Interviewer: The site on this bacterial UPF0033 domain-containing protein mixes greasy helix and loop surfaces with acidic side chains. How does an antibody Fv cover the first while accommodating the second?

The target sequence: MTIPIHIHKLDTRGFLCPIPIIKLKKLVDGLDIEDGGKQIIKLYSDDPVSDVDVRAWCLDNGQELGGLEKKGKDFIFKIIVRI

The starting heavy and light variable domains: VH: QVQLVQSGAEVKKPGSSVKVSCKASGGSISRSVVSWVRQAPGQGLEWMGWILAMYGSANYAQKFQGRVIITADESSNTAYMELNSLKSEDTAVYYCAKGDDPSSRRKGISRGFDFGIWGQGTMVTVSS VL: DIVLTQTPLSLPVSLGDQASISCRSSQSLLLSDAYLLLHWYLQKPGQSPKLLIYKVSDRFSGVPDRFSGSGSGTDFTLKISRVEAEDLGVYFCSQGVRINQITFGAGTKLELK

Predicted complex (target, then binder):
Amino acid sequence: MTIPIHIHKLDTRGFLCPIPIIKLKKLVDGLDIEDGGKQIIKLYSDDPVSDVDVRAWCLDNGQELGGLEKKGKDFIFKIIVRI
Amino acid sequence: QVQLVQSGAEVKKPGSSVKVSCKASGGSISRSVVSWVRQAPGQGLEWMGWILAMYGSANYAQKFQGRVIITADESSNTAYMELNSLKSEDTAVYYCAKGDDPSSRRKGISRGFDFGIWGQGTMVTVSS
Amino acid sequence: DIVLTQTPLSLPVSLGDQASISCRSSQSLLLSDAYLLLHWYLQKPGQSPKLLIYKVSDRFSGVPDRFSGSGSGTDFTLKISRVEAEDLGVYFCSQGVRINQITFGAGTKLELK
């Protein structure tokens, strides 16, 4: 029996600080975690400060930054939500 | 031209609360980060927190977490800062300040923390 | 926390002098694309602070070109090429790299000898 994996795309490209972090927090706060499924957020940002902000947000909120991919100006963060 | 006009000076007793208002004119506060910064007499500037009313989101400096509440009323175009459990060391001038609209993609725009617009300040004196 | 250390804390000058104020950050403020989040303010006696320079070197609207900013990484400088009476007051640097931690330097008082 496999645990469901829920992948959420959150595209914040075109927005500057603090909006990407506000949107990330709202998504995480609204997650339905009752099915025990793994929650993964793929956060897209083209704000240069996001590397600092997303890393700090994950640490401050007990969330795991599972990966970061950079394509030109774009960041793609993989955030593994921890209960 | 956006202007920020704050409520008048207040004298408070230790243990009480103060709520300072910051009314904007010439532009909406709903799409802008509004910060609160204080300055004790003869001292430097100390950031307290911000609100982005459009998203209903506030963030506070660690020092003030649990004592400060920053809110906004979009209908009156007014932001508020409430500081609870006042102590004599809270005697200061309290400013509201803002930068550019953070939803803009305009080249050269800082993160809304390059405070180009400041209120006139509100003196809050805490004395027994 | 990112700490900003300003030197000197007091800078006595004569009108017409060149003045230079230093701000050093405890952590690099350099981001990709050379996006620097260090700003300078002037507070004249009895007034609110006024933004002078943002992003290290960009003059805010209405700021005379005798003001210039420079620096990178951890070391930043504000220069006034020829001090005028209206320039007297306290200068603050600030940074806003993280949304939950905006900090200011302690200030540099520019005053007449």

Designer: Each edit to the best design so far probes that balance. All structures and effects here are computed predictions, with no binding measured. Numbering is sequential along each chain; H: and L: mark the antibody's heavy and light chains, and unprefixed residues belong to the target.

Interviewer: Rate the first candidate, H:P102K/L:L37S: does it help, hurt or make no difference?

Designer: It is predicted to hurt. H:P102, in CDR-H3, rests on I19 and makes a backbone hydrogen bond with L16, while L:L37 grazes V49. The variant has no reliable placement on the target. Losing proline's rigidity may matter, but either edit could be responsible.

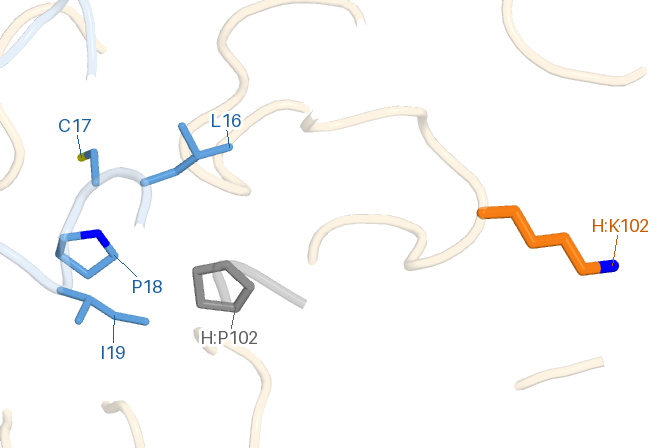
H:P102K, overlaid on the earlier pose beside L16, P18 and I19, with the old side chain gray, the new one orange and target residues blue. Dashes in these pictures mark polar contacts in a single prediction; the description keeps to bonds found in a majority of the models.

Interviewer: True or false: H:I109T/L:N100S changes binding very little.

Designer: True, as modelled. H:I109 has no stable contact, and threonine only brushes L16. In CDR-L3, serine loses the hydrogen bond from L:N100 to D60, which suggests that bond is dispensable here. Neither edit is kept.

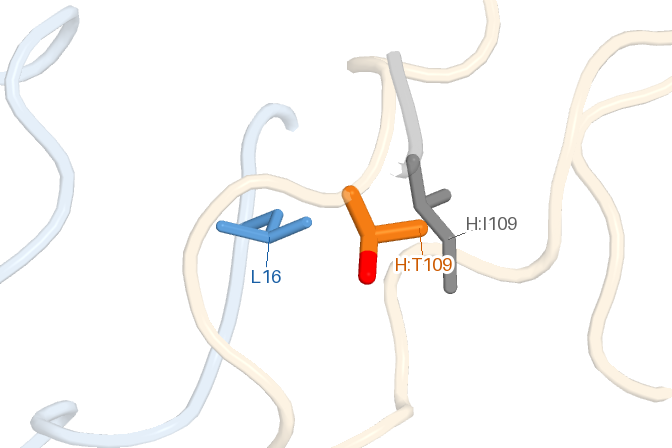
H:I109T beside target L16.

Interviewer: Evaluate H:S57A/L:I99Y: better binder, worse or equivalent?

Designer: A far better binder, by prediction, and both edits carry forward. H:A57, in CDR-H2, touches I22 as serine did. L:I99 lay against C17, P18 and I21; tyrosine keeps I21, extends across D53, A56 and W57, and forms a backbone hydrogen bond with D53 plus a hydrogen bond to D60. L:R98 also settles against A56. A ring with a polar tip plausibly suits this greasy, acid-edged patch, though the edits are not separated.

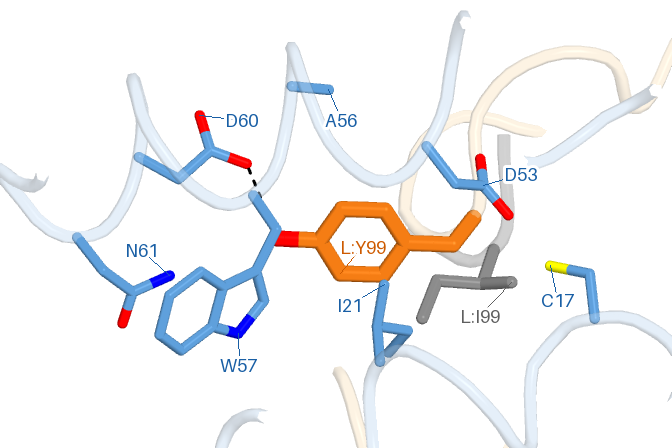
L:I99Y among target I21, D53, A56, W57 and D60.

Interviewer: Does H:W50H gain or lose affinity?

Designer: It loses a great deal of predicted affinity. The CDR-H2 tryptophan spans P18 and I22, whereas histidine reaches only P18. The smaller, more polar ring probably leaves this hydrophobic surface poorly covered.

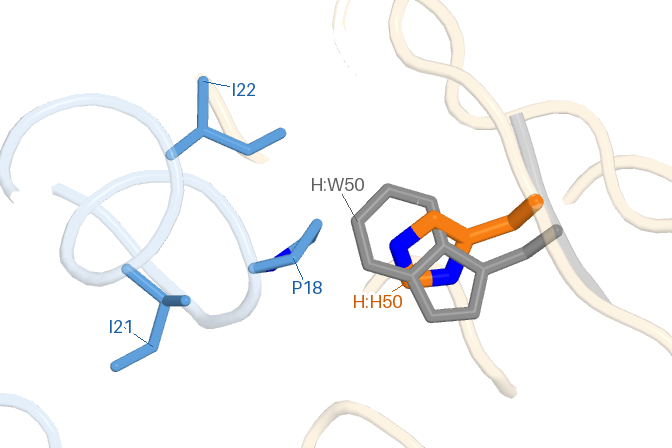
H:W50H beside target P18, I21 and I22.

Interviewer: How do you rate L:R98D/L:Y99L?

Designer: It hurts badly in the prediction, and no dependable pose emerges. Leucine lacks the ring that lies on W57 and the hydroxyl available to D60. Aspartate replaces the arginine on A56, bringing negative charge toward an acidic helix. Either could contribute.

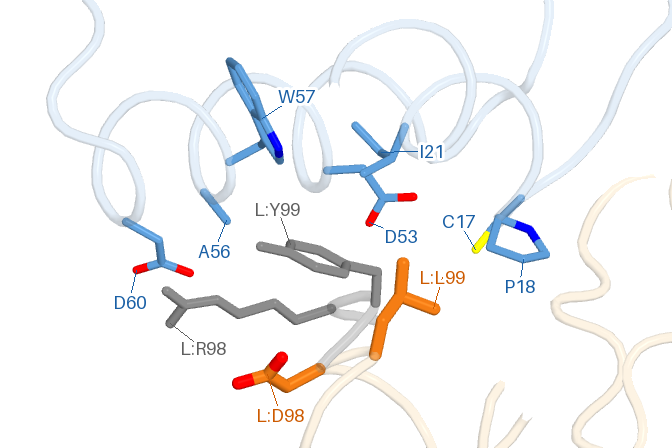
L:R98D/L:Y99L near target I21, D53, A56, W57 and D60.

Interviewer: True or false: H:A57M leaves binding much as it is.

Designer: False; predicted binding deteriorates. Methionine retains alanine's contact with I22 and adds K25 and K26, while H:R105 meets G14. The added contacts don't explain the decline, though a long, flexible side chain may sit poorly beside those lysines.

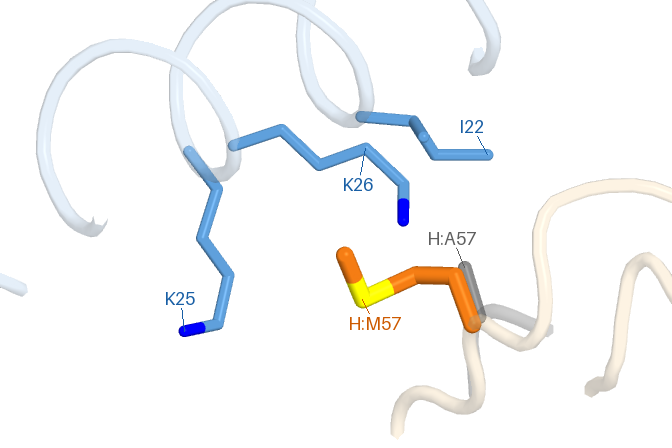
H:A57M beside target I22, K25 and K26.

Interviewer: Is H:P102S/L:Y99F better, worse or equivalent?

Designer: A worse binder, as computed. Phenylalanine preserves tyrosine's packing and backbone bond but, lacking the hydroxyl, loses the bond to D60. Serine gives up proline's hold on L16, P18 and I19, including the backbone bond. H:S103 leaves F15 as H:R106 meets L16. With losses at both edited sites, I can't apportion the cost.

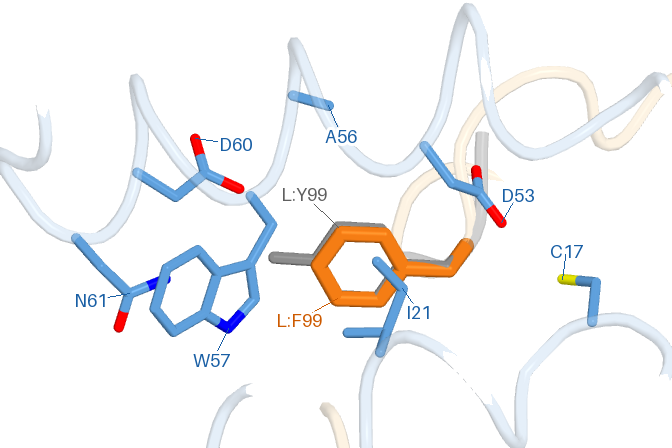
L:Y99F among target I21, D53, A56, W57 and D60.

Interviewer: Tell me whether L:Y99N gains or loses affinity.

Designer: Predicted affinity falls sharply, and the complex has no trustworthy arrangement. Asparagine can form hydrogen bonds but is too short to cover I21, A56 and W57 as tyrosine does. This lone edit shows the position matters, and suggests polarity alone is insufficient.

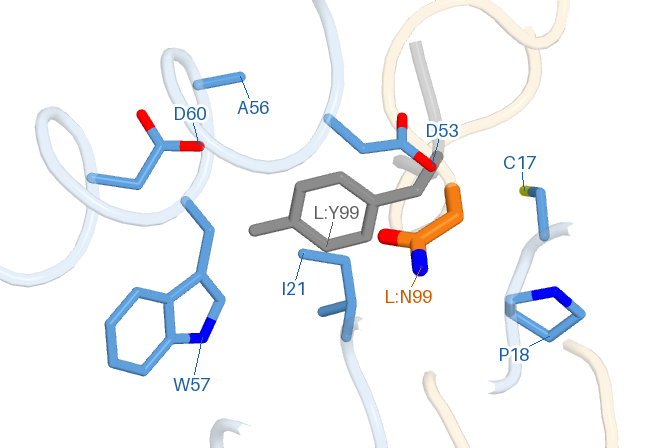
L:Y99N near target I21, D53, A56, W57 and D60.

Interviewer: Does H:S110G/L:N100F help, hurt or do neither?

Designer: It is expected to hurt greatly. Glycine loses serine's faint touch on L16, and phenylalanine drops the D60 bond without finding a new partner. L:V97 leaves V52 and L:R98 leaves A56, although H:R111 gains a salt bridge to D47 and H:F113 reaches P18. Since the earlier serine at L:100 also loses the D60 bond without evident cost, I suspect phenylalanine's bulk or glycine's flexibility.

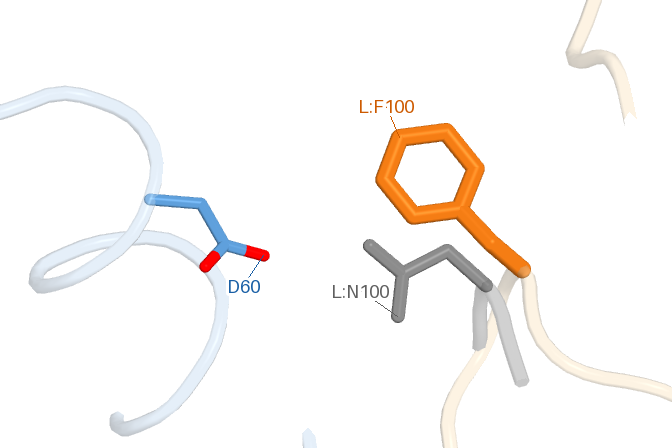
L:N100F beside target D60.

Interviewer: True or false: H:R111F/L:Y99R has little effect on binding.

Designer: False; modelled binding deteriorates severely, leaving no credible pose. H:R111, in CDR-H3, lies on C17 and V49 and pairs with D53, a salt bridge phenylalanine cannot make. Arginine at L:99 offers charge to the nearby acids but lacks tyrosine's ring. Both losses may count.

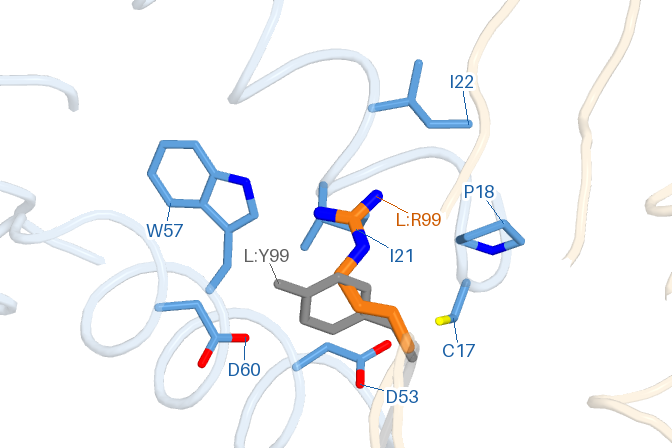
L:Y99R, overlaid on the earlier pose near target I21, D53, W57 and D60.

Interviewer: How do you evaluate H:Y55Q/H:S110A?

Designer: A worse binder in the model. H:Y55, in CDR-H2, covers I19 and I22; glutamine keeps I22 and makes a backbone hydrogen bond with K26, but releases I19. Alanine grazes C17 instead of L16. CDR-H3 also shifts: H:P102 loses L16 and P18, while H:R106 picks up L16 and D46, and H:K107 meets F15. These gains apparently fail to compensate.

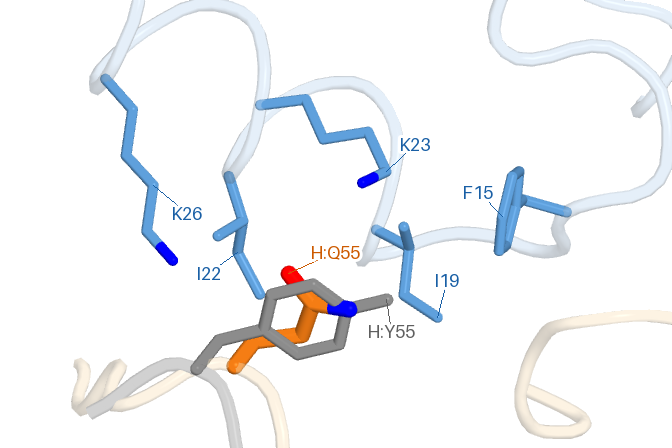
H:Y55Q near target I19, I22, K23 and K26.

Interviewer: Is affinity gained or lost with H:Y55G?

Designer: Lost, and heavily, according to the prediction. Glycine gives up both I19 and I22. H:L52 also comes off I19, and H:P102 loses its packing and backbone bond with L16. The tyrosine therefore seems to cover the isoleucines and help seat other binder residues.

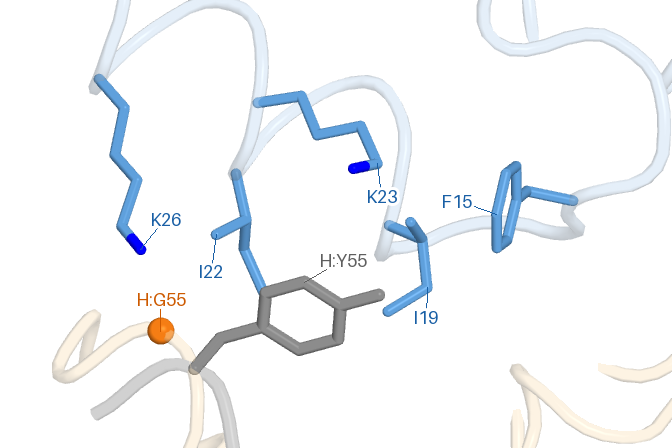
H:Y55G near target I19, I22, K23 and K26.

Interviewer: Rate H:S104T/H:R105K: helpful, harmful or neutral?

Designer: Neutral, by prediction, so it isn't kept. The old CDR-H3 residues only skim the target around R13 and G14. Threonine makes no lasting contact, lysine rests on G14, and L:L31 trades V52 for P48. This edge appears to tolerate conservative changes.

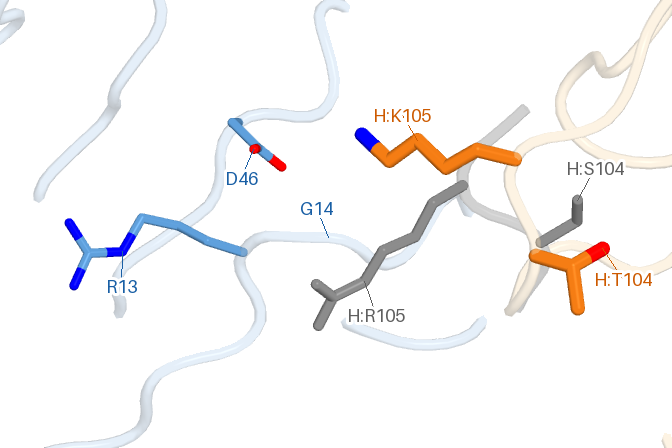
H:S104T/H:R105K near target R13, G14 and D46.

Interviewer: True or false: H:G99A/L:Y99I barely alters binding.

Designer: False; binding is predicted to be far weaker, with no convincing pose. H:G99 has no stable target contact, though an added methyl could disturb the base of CDR-H3. Restoring isoleucine at L:99 removes the ring and hydroxyl, and the outcome fits the other nonaromatic replacements there.

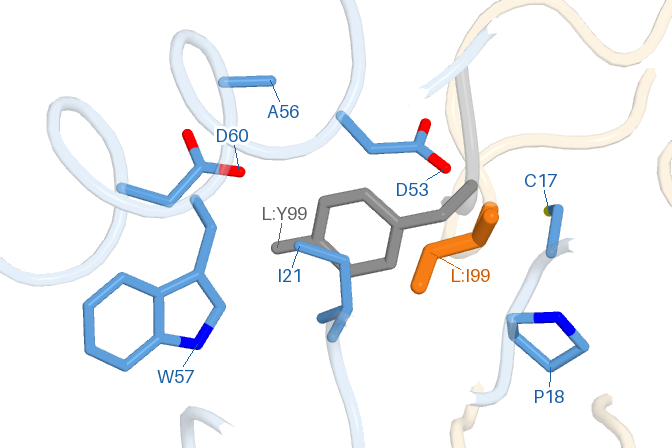
L:Y99I near target I21, D53, A56, W57 and D60.

Interviewer: Evaluate H:R105H/H:S110P against the best design so far.

Designer: A better binder, as computed, and both edits stay. The old residues brush R13, G14 and L16, and neither replacement holds a steady contact. However, H:R111 gains packing on L16 and a salt bridge to D47, while L:L31 leaves V52. Proline may stiffen CDR-H3 in a useful shape, but its effect can't be separated from histidine's.

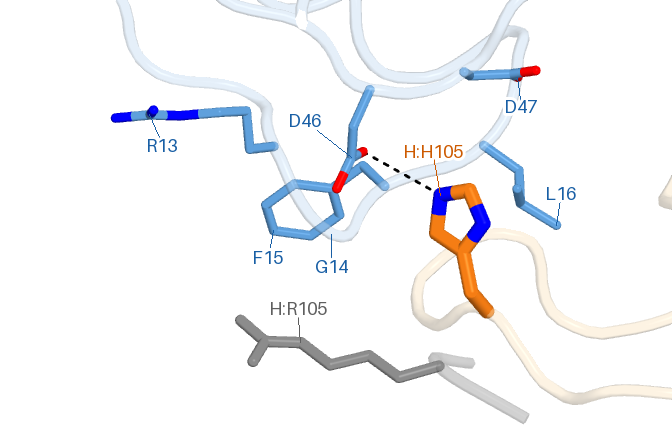
H:R105H near target R13, G14, L16, D46 and D47.

Interviewer: Does H:H105V/H:F113Y gain affinity or lose it?

Designer: It loses predicted affinity. Valine just grazes G14, where histidine had no steady partner, and neither ring at H:113 engages the target consistently. H:R111 leaves L16 and D47 to pair with D53, so the cost may arise indirectly, through loop shape.

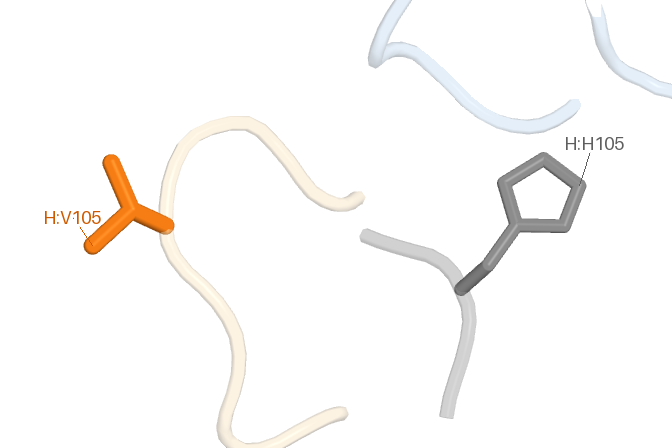
H:H105V, with the old binder overlaid on the new pose and no target residue close enough to draw.

Interviewer: What is your rating of H:Y55P/H:H105R?

Designer: It hurts considerably in the model. Proline keeps I22 but loses I19, as glutamine did, and may also strain CDR-H2. The restored arginine only brushes L16, and H:R111 loses its bridge to D47. Either edit may contribute.

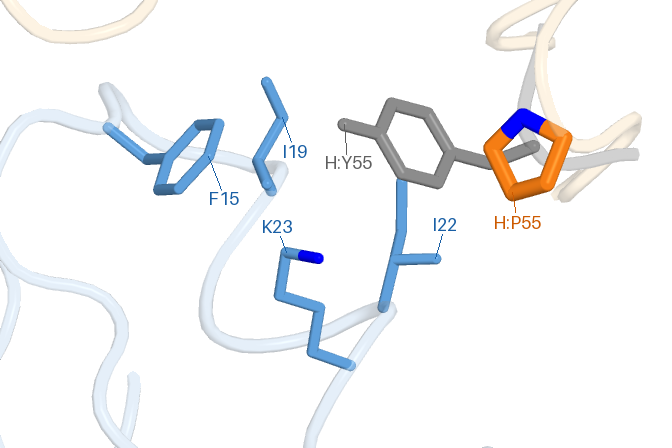
H:Y55P near target F15, I19, I22 and K23.

Interviewer: True or false: L:Y35T changes binding very little.

Designer: False; predicted binding improves, and the edit is kept. This CDR-L1 tyrosine touches P48 in the starting design but by now has no stable contact, and neither does threonine. L:L31 gains packing on P48, so removing bulk may let the loop settle closer.

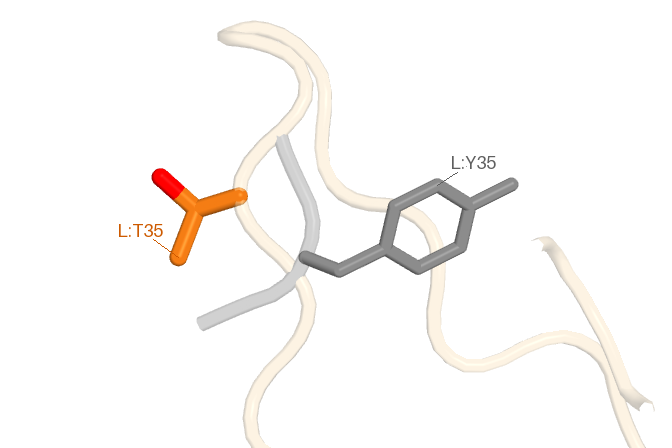
L:Y35T, with no target residue close enough to draw.

Interviewer: Which design comes out best overall?

Designer: The one carrying H:S57A/H:R105H/H:S110P/L:Y35T/L:I99Y. It is predicted to bind far better than the start, with a confidently modelled interface.

Its sequences are: VH: QVQLVQSGAEVKKPGSSVKVSCKASGGSISRSVVSWVRQAPGQGLEWMGWILAMYGAANYAQKFQGRVIITADESSNTAYMELNSLKSEDTAVYYCAKGDDPSSHRKGIPRGFDFGIWGQGTMVTVSS VL: DIVLTQTPLSLPVSLGDQASISCRSSQSLLLSDATLLLHWYLQKPGQSPKLLIYKVSDRFSGVPDRFSGSGSGTDFTLKISRVEAEDLGVYFCSQGVRYNQITFGAGTKLELK

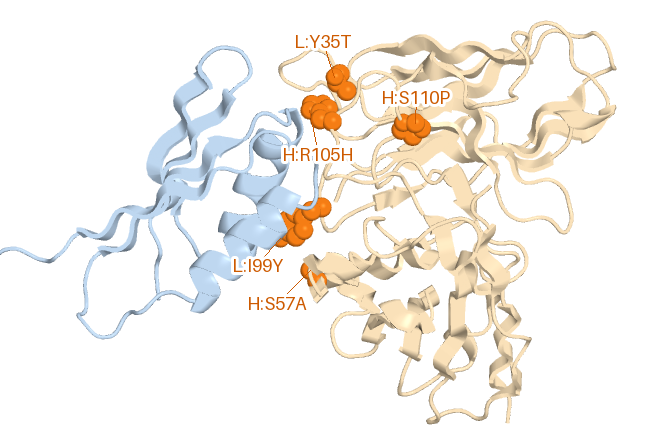
The whole final complex, with the target pale blue, the binder pale orange and side chains that differ from the start as orange spheres.

Interviewer: So what does this target want from a binder?

Designer: The predictions favor broad hydrophobic cover with well-placed polar groups. Tyrosine at L:99 lies across I21, A56 and W57 and hydrogen-bonds with D53 and D60. Large aromatics at H:50 and H:55, supported by H:L52, cover P18, I19 and I22, with small H:A57 alongside. H:P102 holds the L16 backbone, and H:R111 supplies positive charge to D47, though that bridge alone is no guarantee of improvement. Around them, the predictions favor histidine at H:105 together with proline at H:110, and the smaller threonine at L:35, near H:R111 and L:L31 in their respective loops.

They argue against shrinking the key aromatics or putting methionine at H:57. With less certainty, because those edits come paired, they also discourage replacing H:P102 or H:R111, an acid at L:98 and a bulky ring at L:100.